The binder covers a mostly helical surface of the phage gp6-like head-tail connector protein from Burkholderiales, where a hydrophobic patch is bordered by a histidine and several acidic side chains.

Target sequence: MKLVTVEQAREHLRSDDTDDNADLELKISAASAAVLRYVTVSRWEPVRDEDGVPVLDADGHETPATGDDGKKIVRTELQMGTLLMVAYLYNERDGSNKNGDANYLPAGVTAILYDLRTPTAA

Starting minibinder, 66 residues: GESEEERERAYERAKAAFYRNASPRYRPLFERLEERLRARGVGVEEAEQILALFISAMLALLAAQQ

Computed backbone of the complex, before any changes:
Amino acid sequence: MKLVTVEQAREHLRSDDTDDNADLELKISAASAAVLRYVTVSRWEPVRDEDGVPVLDADGHETPATGDDGKKIVRTELQMGTLLMVAYLYNERDGSNKNGDANYLPAGVTAILYDLRTPTAA
Amino acid sequence: GESEEERERAYERAKAAFYRNASPRYRPLFERLEERLRARGVGVEEAEQILALFISAMLALLAAQQ
């Protein structure tokens, strides 16, 4: 599952080099998996009020937002966290995290995603 | 030395530009991130670096929307 596109990642990294597309795709896939394992909420962007709080229906469920094409949008916090994680992996190519442990999330990533770890009671 | 003051001024300038340009979707997330970094006791320099990456990521997502 890829939560962001290669183009979005390149824009964030300010990289023009398409020769490393395959490597970047692997980093996006790894970052997406790590972010998805960390959160307990839907991967889809909810409708939000003016304060950015998800709008809940009468049963307490989020209402998915749709883009101009009528399709669901990847949740904003997940896109943000994935891009930060990709930047971390991209800058570590010299091996400071050589084990490639996608379970490690930098402080910036966990800070963005913290509220999305609501424990599942039942 | 004085680079810390320059960093803070540059950060405040970027933050002002963020608030001028951010859509409603991103502004509350940025503010929540600021509060969480402060509550965790993250140092000022590290917090500014994280928040700058947040701003860069937002700009990348907005640019890709066309």

The binder's second helix runs past target T76, A111 and D115, while its third crosses target G108, L84, M80 and H12. All structures and effects here are computed, the effects by scoring a predicted interface, and none has been confirmed by experiment.

## Step 1: positions 36 and 40

The binder changes R to K at position 36 and R to L at position 40. R36 hydrogen-bonds to the target's A111 backbone and pairs with its D115, while R40 hydrogen-bonds to target T110.

The score is about level, and the starting design remains the running best. K36 still rests against target A111 and Y114, and L40 grazes A107. The lost polar contacts therefore seem dispensable.

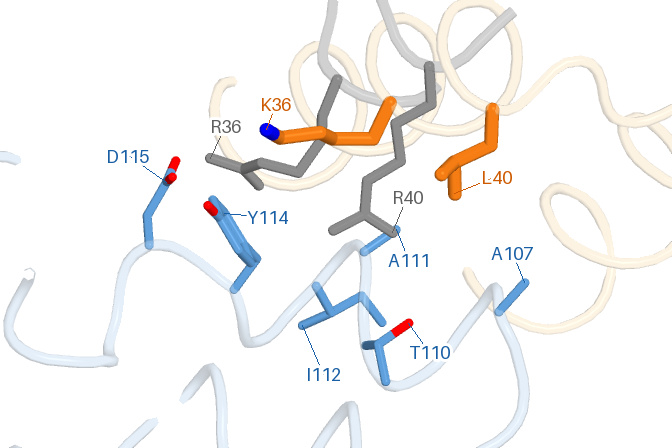
R to K at position 36 and R to L at position 40 near target T110, A111 and D115, with old side chains gray, new ones orange and target residues blue. Here and below, any dashes link polar atoms that lie close in one sampled model; a bond that most other predictions lack is treated as absent in the text.

## Step 2: position 57

A to V at position 57 alters a residue that sits against target M80 and L83 and hydrogen-bonds through its backbone to H12.

The variant is far inferior by the score and is dropped. It cannot be placed reliably on the target, possibly because valine's branching crowds the backbone's close approach.

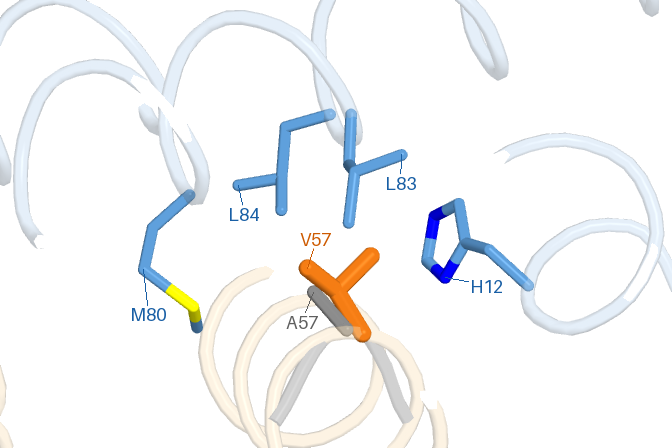
A to V at position 57, laid onto the earlier pose beside target H12, M80 and L83.

## Step 3: position 53

Next comes L to Q at position 53, where the leucine touches target L84.

This design is superior by the score and becomes the running best. Q53 keeps that contact and adds a hydrogen bond to target H12. Its hydrocarbon stem and amide tip probably suit the border between nonpolar and polar surface.

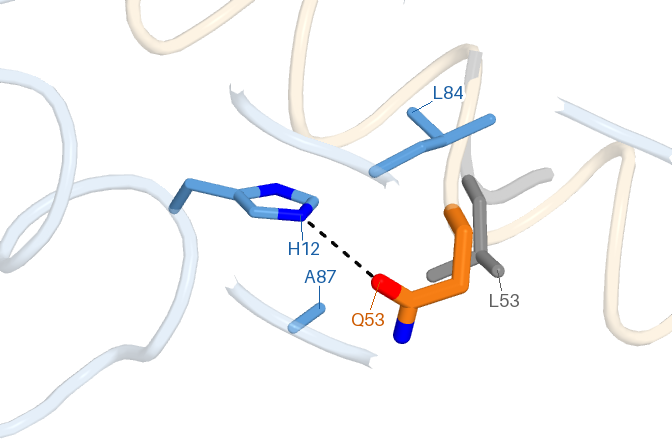
L to Q at position 53, with target H12, L84 and A87.

## Step 4: positions 54 and 58

F to Y at position 54 accompanies M to I at position 58. Both old residues touch target M80, and F54 also meets target I112.

By the score little changes, so neither is kept. Both hold their contacts, and Y54 adds target L84 and a hydrogen bond to the G108 backbone. Losses elsewhere, including binder R32's salt bridge to target D115, may offset these gains.

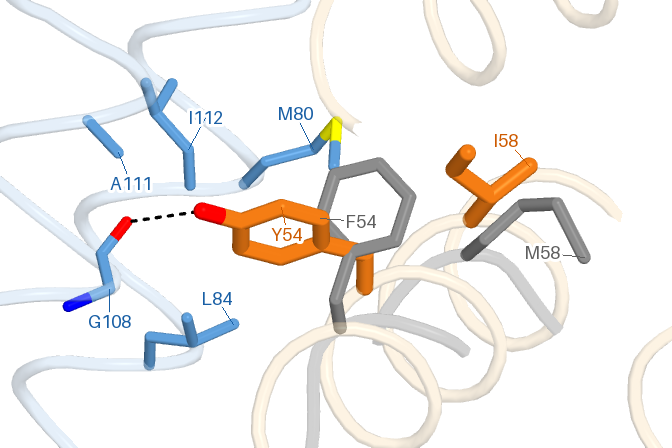
F to Y at position 54 and M to I at position 58, with target M80, L84, G108 and I112.

## Step 5: position 61

L to F at position 61 replaces a leucine nestled among target Q8, Q79, M80 and L83.

By the score the result is far inferior, and leucine stays. The prediction yields no dependable bound arrangement. The rigid ring may fit this spot poorly.

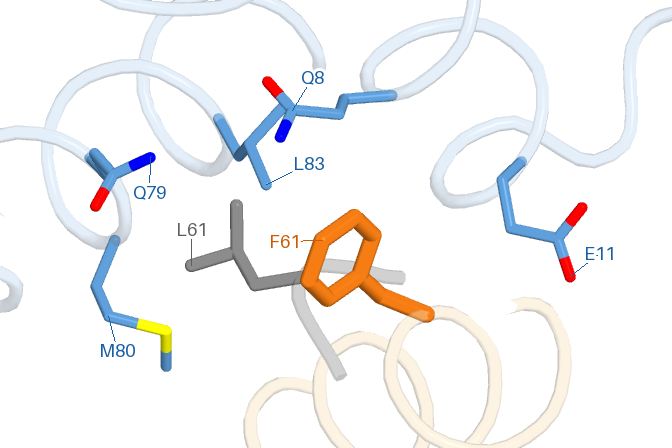
L to F at position 61, laid onto the earlier pose among target Q8, Q79, M80 and L83.

## Step 6: positions 54 and 60

This step changes F to V at position 54, which contacts target M80 and I112, and A to G at position 60, which contacts target E11 and H12.

Far inferior by the score, the pair is discarded. Its placement on the target is too uncertain to show contacts. Valine offers less hydrophobic surface and glycine tends to loosen helices, so either could be responsible.

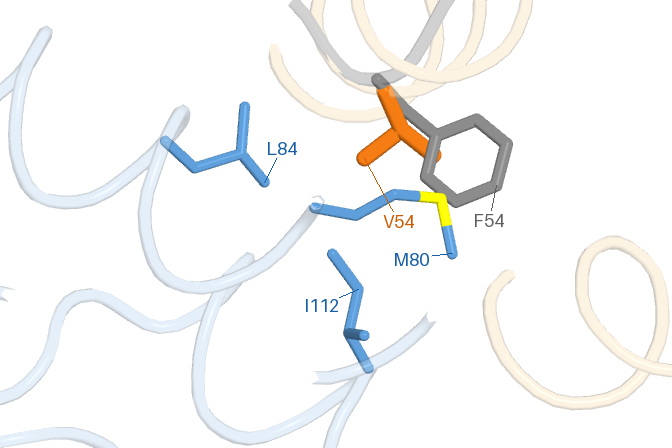
F to V at position 54, with target M80, L84 and I112.

## Step 7: positions 36 and 50

R to Q at position 36 is paired with I to F at position 50. The arginine lies against target A111 and Y114, and the isoleucine against G108.

The variant is inferior by the score and is set aside. Q36 keeps both neighbors, and F50 covers target A107 as well as G108. These contacts do not explain the decline.

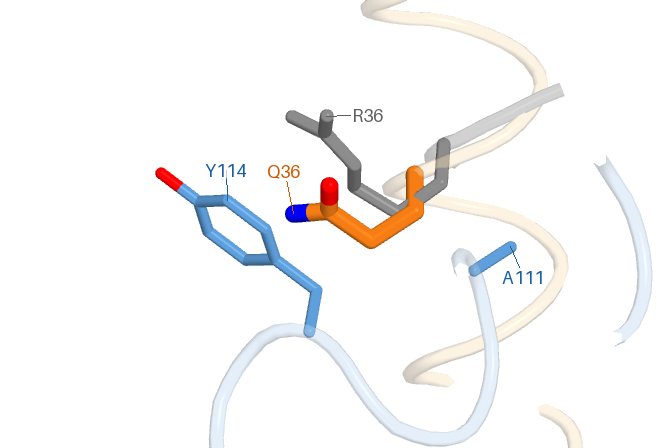
R to Q at position 36, with target A111 and Y114.

## Step 8: positions 40 and 58

The changes are R to M at position 40 and M to W at position 58. R40 hydrogen-bonds to target T110, and M58 touches target M80.

Together they prove superior by the score, and both enter the running best. M40 lies across target A107 and A111, while W58 only brushes target M80. Methionine plausibly suits the two nonpolar alanines, though its effect cannot be separated from the tryptophan's.

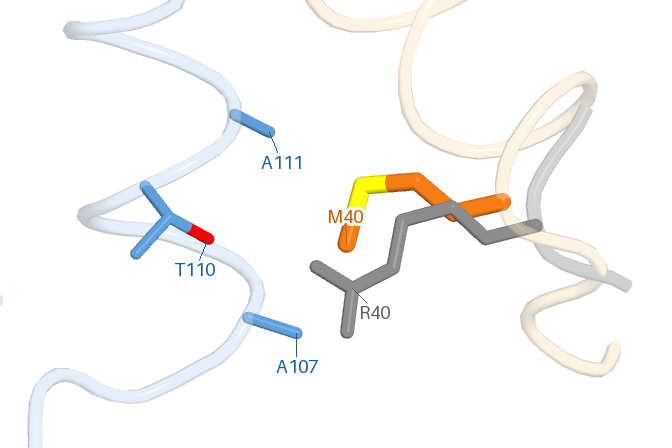
R to M at position 40, with target A107, T110 and A111.

## Step 9: positions 11 and 28

Y to F at position 11 comes with P to G at position 28. Y11, in the binder's first helix, has no lasting target contact, and P28 just skims target D51.

The design is superior by the score and takes over as the running best. Neither new residue holds a target contact, but binder R25 gains a salt bridge to target E77, while binder L29 leaves target T76. An indirect adjustment of the second helix may be at work.

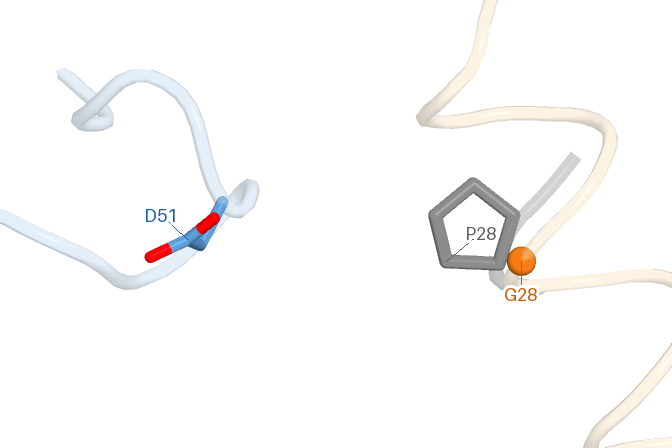
P to G at position 28, with target D51.

## Step 10: positions 33 and 65

Here the binder takes L to F at position 33 and Q to G at position 65. L33 meets target A111 and I112, whereas Q65 has no consistent partner.

The variant roughly ties by the score and is not carried forward. F33 additionally reaches target L84 and G108, but binder Q53 and I50 lose their respective contacts there. The ring may simply take over its neighbors' share of the surface.

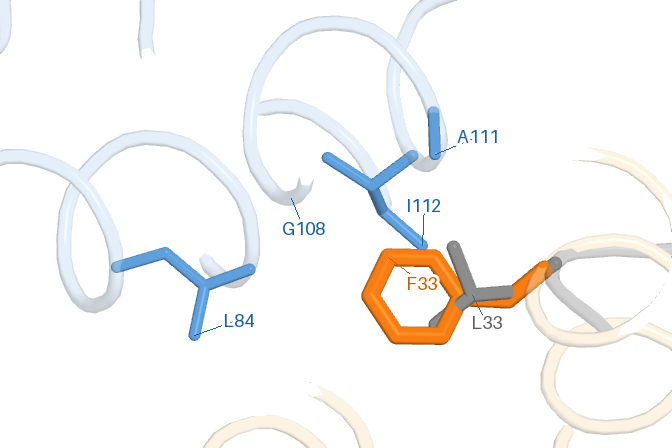
L to F at position 33, with target L84, G108, A111 and I112.

## Step 11: positions 33 and 60

L to V at position 33 joins A to Y at position 60. The leucine touches target A111 and I112, and the alanine E11 and H12.

This combination is far inferior by the score, leaving the running best in place. V33 retains its partners, but Y60 shifts to target L83, and binder S56 loses its hydrogen bond to the target's H12 backbone. Tyrosine's bulk is a likely cause, although valine may contribute.

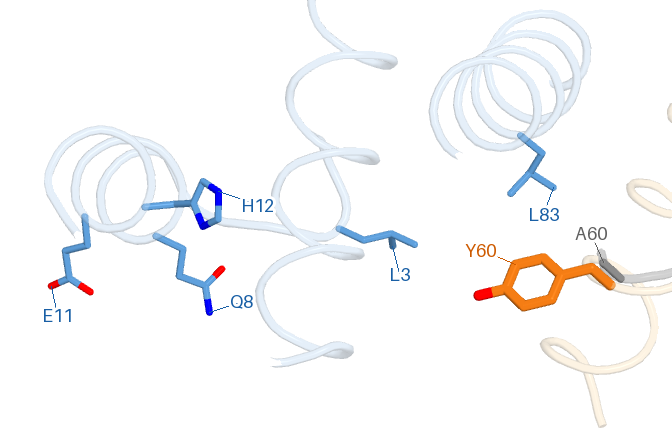
A to Y at position 60, with target E11, H12 and L83.

## Step 12: positions 56 and 57

Two neighbors change, S to Q at position 56 and A to W at position 57. Both old residues hydrogen-bond to target H12, and the alanine also touches M80 and L83.

By the score the pair is inferior, and it is not kept. Q56 only grazes target H12 and R14, while W57 spreads over target T76, Q79, M80 and L83. Their lost hydrogen bonds may outweigh the added packing, even though binder Q53 regains a bond to target H12.

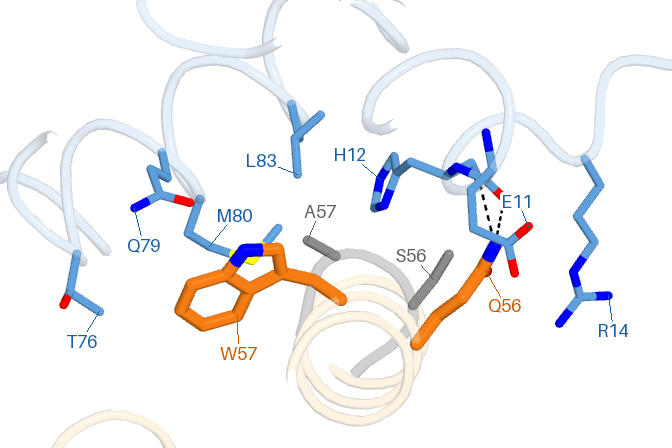
S to Q at position 56 and A to W at position 57, with target H12, R14, M80 and L83.

## Step 13: positions 40 and 60

M to Y at position 40 is tried with A to L at position 60. The methionine covers target A107 and A111, and the alanine E11 and H12.

The outcome is far inferior by the score, and both are dropped. Y40 keeps only target A107. L60 retains its partners, but binder S56 and A57 lose their hydrogen bonds to target H12, suggesting that a larger residue at 60 props the helix away.

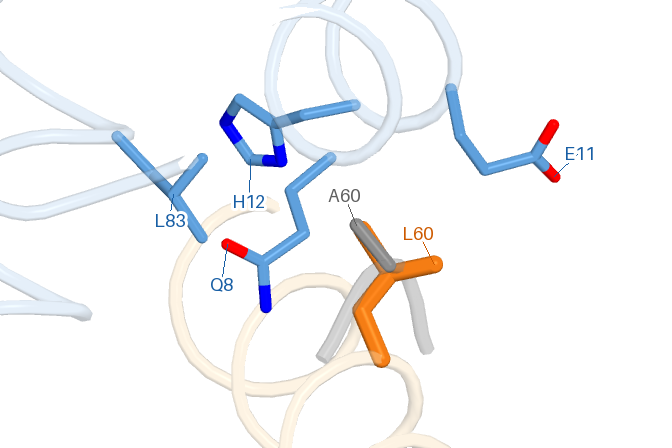
A to L at position 60, with target Q8, E11, H12 and L83.

## Step 14: positions 40 and 54

The binder changes M to W at position 40, against target A107 and A111, and F to L at position 54, against target M80 and I112.

The running best stands, as this variant is inferior by the score. W40 meets target T110, A111 and Y114, L54 keeps both partners, and binder R36 recovers its polar contacts. The contacts offer no clear explanation, though leucine may fill its space less completely.

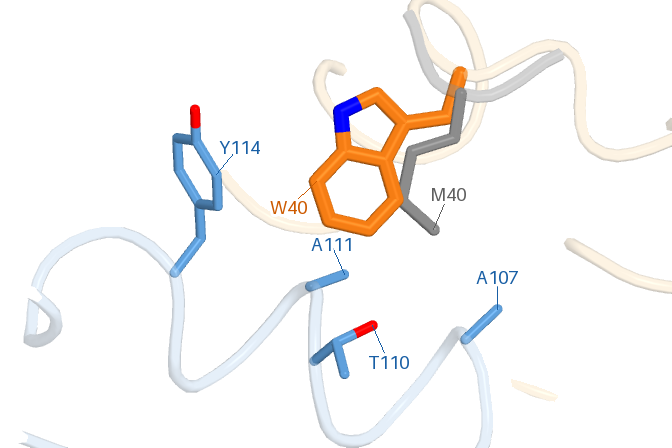
M to W at position 40, with target A107, T110, A111 and Y114.

## Step 15: positions 29 and 53

L to H at position 29 accompanies Q to M at position 53. The leucine touches target E77, and the glutamine L84.

Far inferior by the score, this design is also set aside. Both new residues keep the same partners, so the contacts leave the large drop unexplained.

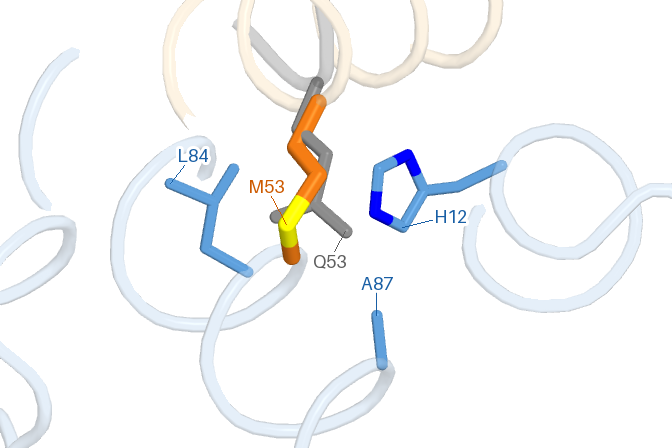
Q to M at position 53, with target H12, L84 and A87.

## Step 16: position 61

L to F at position 61 is now made in the current running best, where the leucine contacts target Q79, M80 and L83.

It is inferior by the score, and leucine is retained. F61 keeps those partners and reaches target V4 and Q8. Since it loses in both backgrounds, the ring's shape probably matters more than its reach.

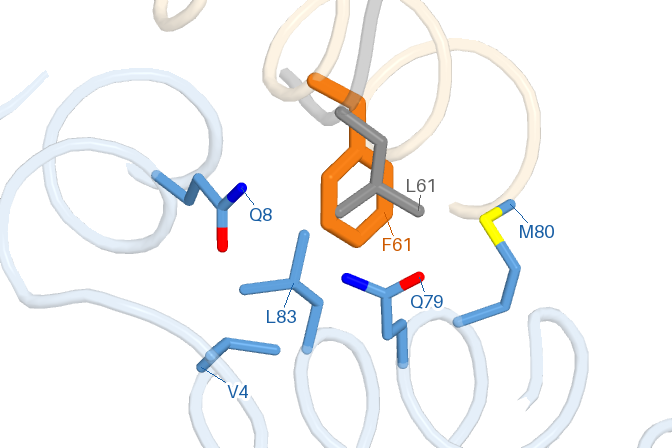
L to F at position 61, with target V4, Q8, Q79, M80 and L83.

## The final design and the target's preferences

The overall best comes from step 9 and is far superior to the start by the score, with a confidently predicted interface. It carries Y to F at position 11, P to G at 28, R to M at 40, L to Q at 53 and M to W at 58.

Final sequence: GESEEERERAFERAKAAFYRNASPRYRGLFERLEERLRAMGVGVEEAEQILAQFISAWLALLAAQQ

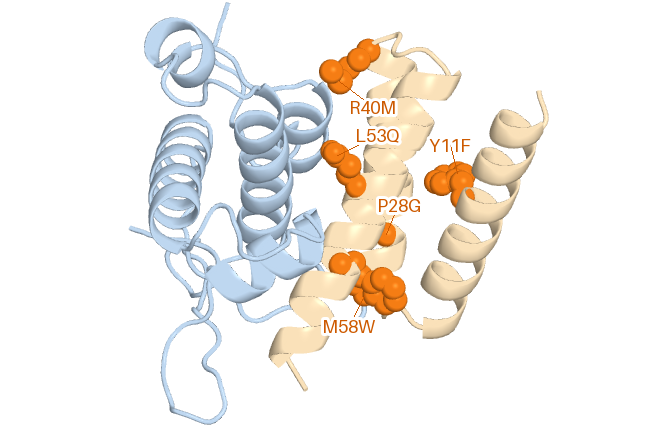
The final complex, with the target pale blue, the binder pale orange and side chains that differ from the start as orange spheres.

The predictions favor a hydrophobic center, with binder L33, F54 and L61 covering target A111, I112, M80 and L83. At its border they favor glutamine at binder position 53, the only gain traced to a single change, although its hydrogen bond to target H12 is absent from the final model. Methionine at binder position 40 appears to suit target A107 and A111. At the rim, binder R25 pairs with target E45 and E77, and binder R32 with target D115, though neither arginine is varied.

Around target H12, the predictions favor small binder residues: a hydrogen-bonding serine at 56 and alanines at 57 and 60. They disfavor valine at 57 and phenylalanine at 61. On the weaker evidence of paired changes, they also argue against tryptophan at 57, glycine or bulky residues at 60, smaller residues at 54 and aromatic rings at 40.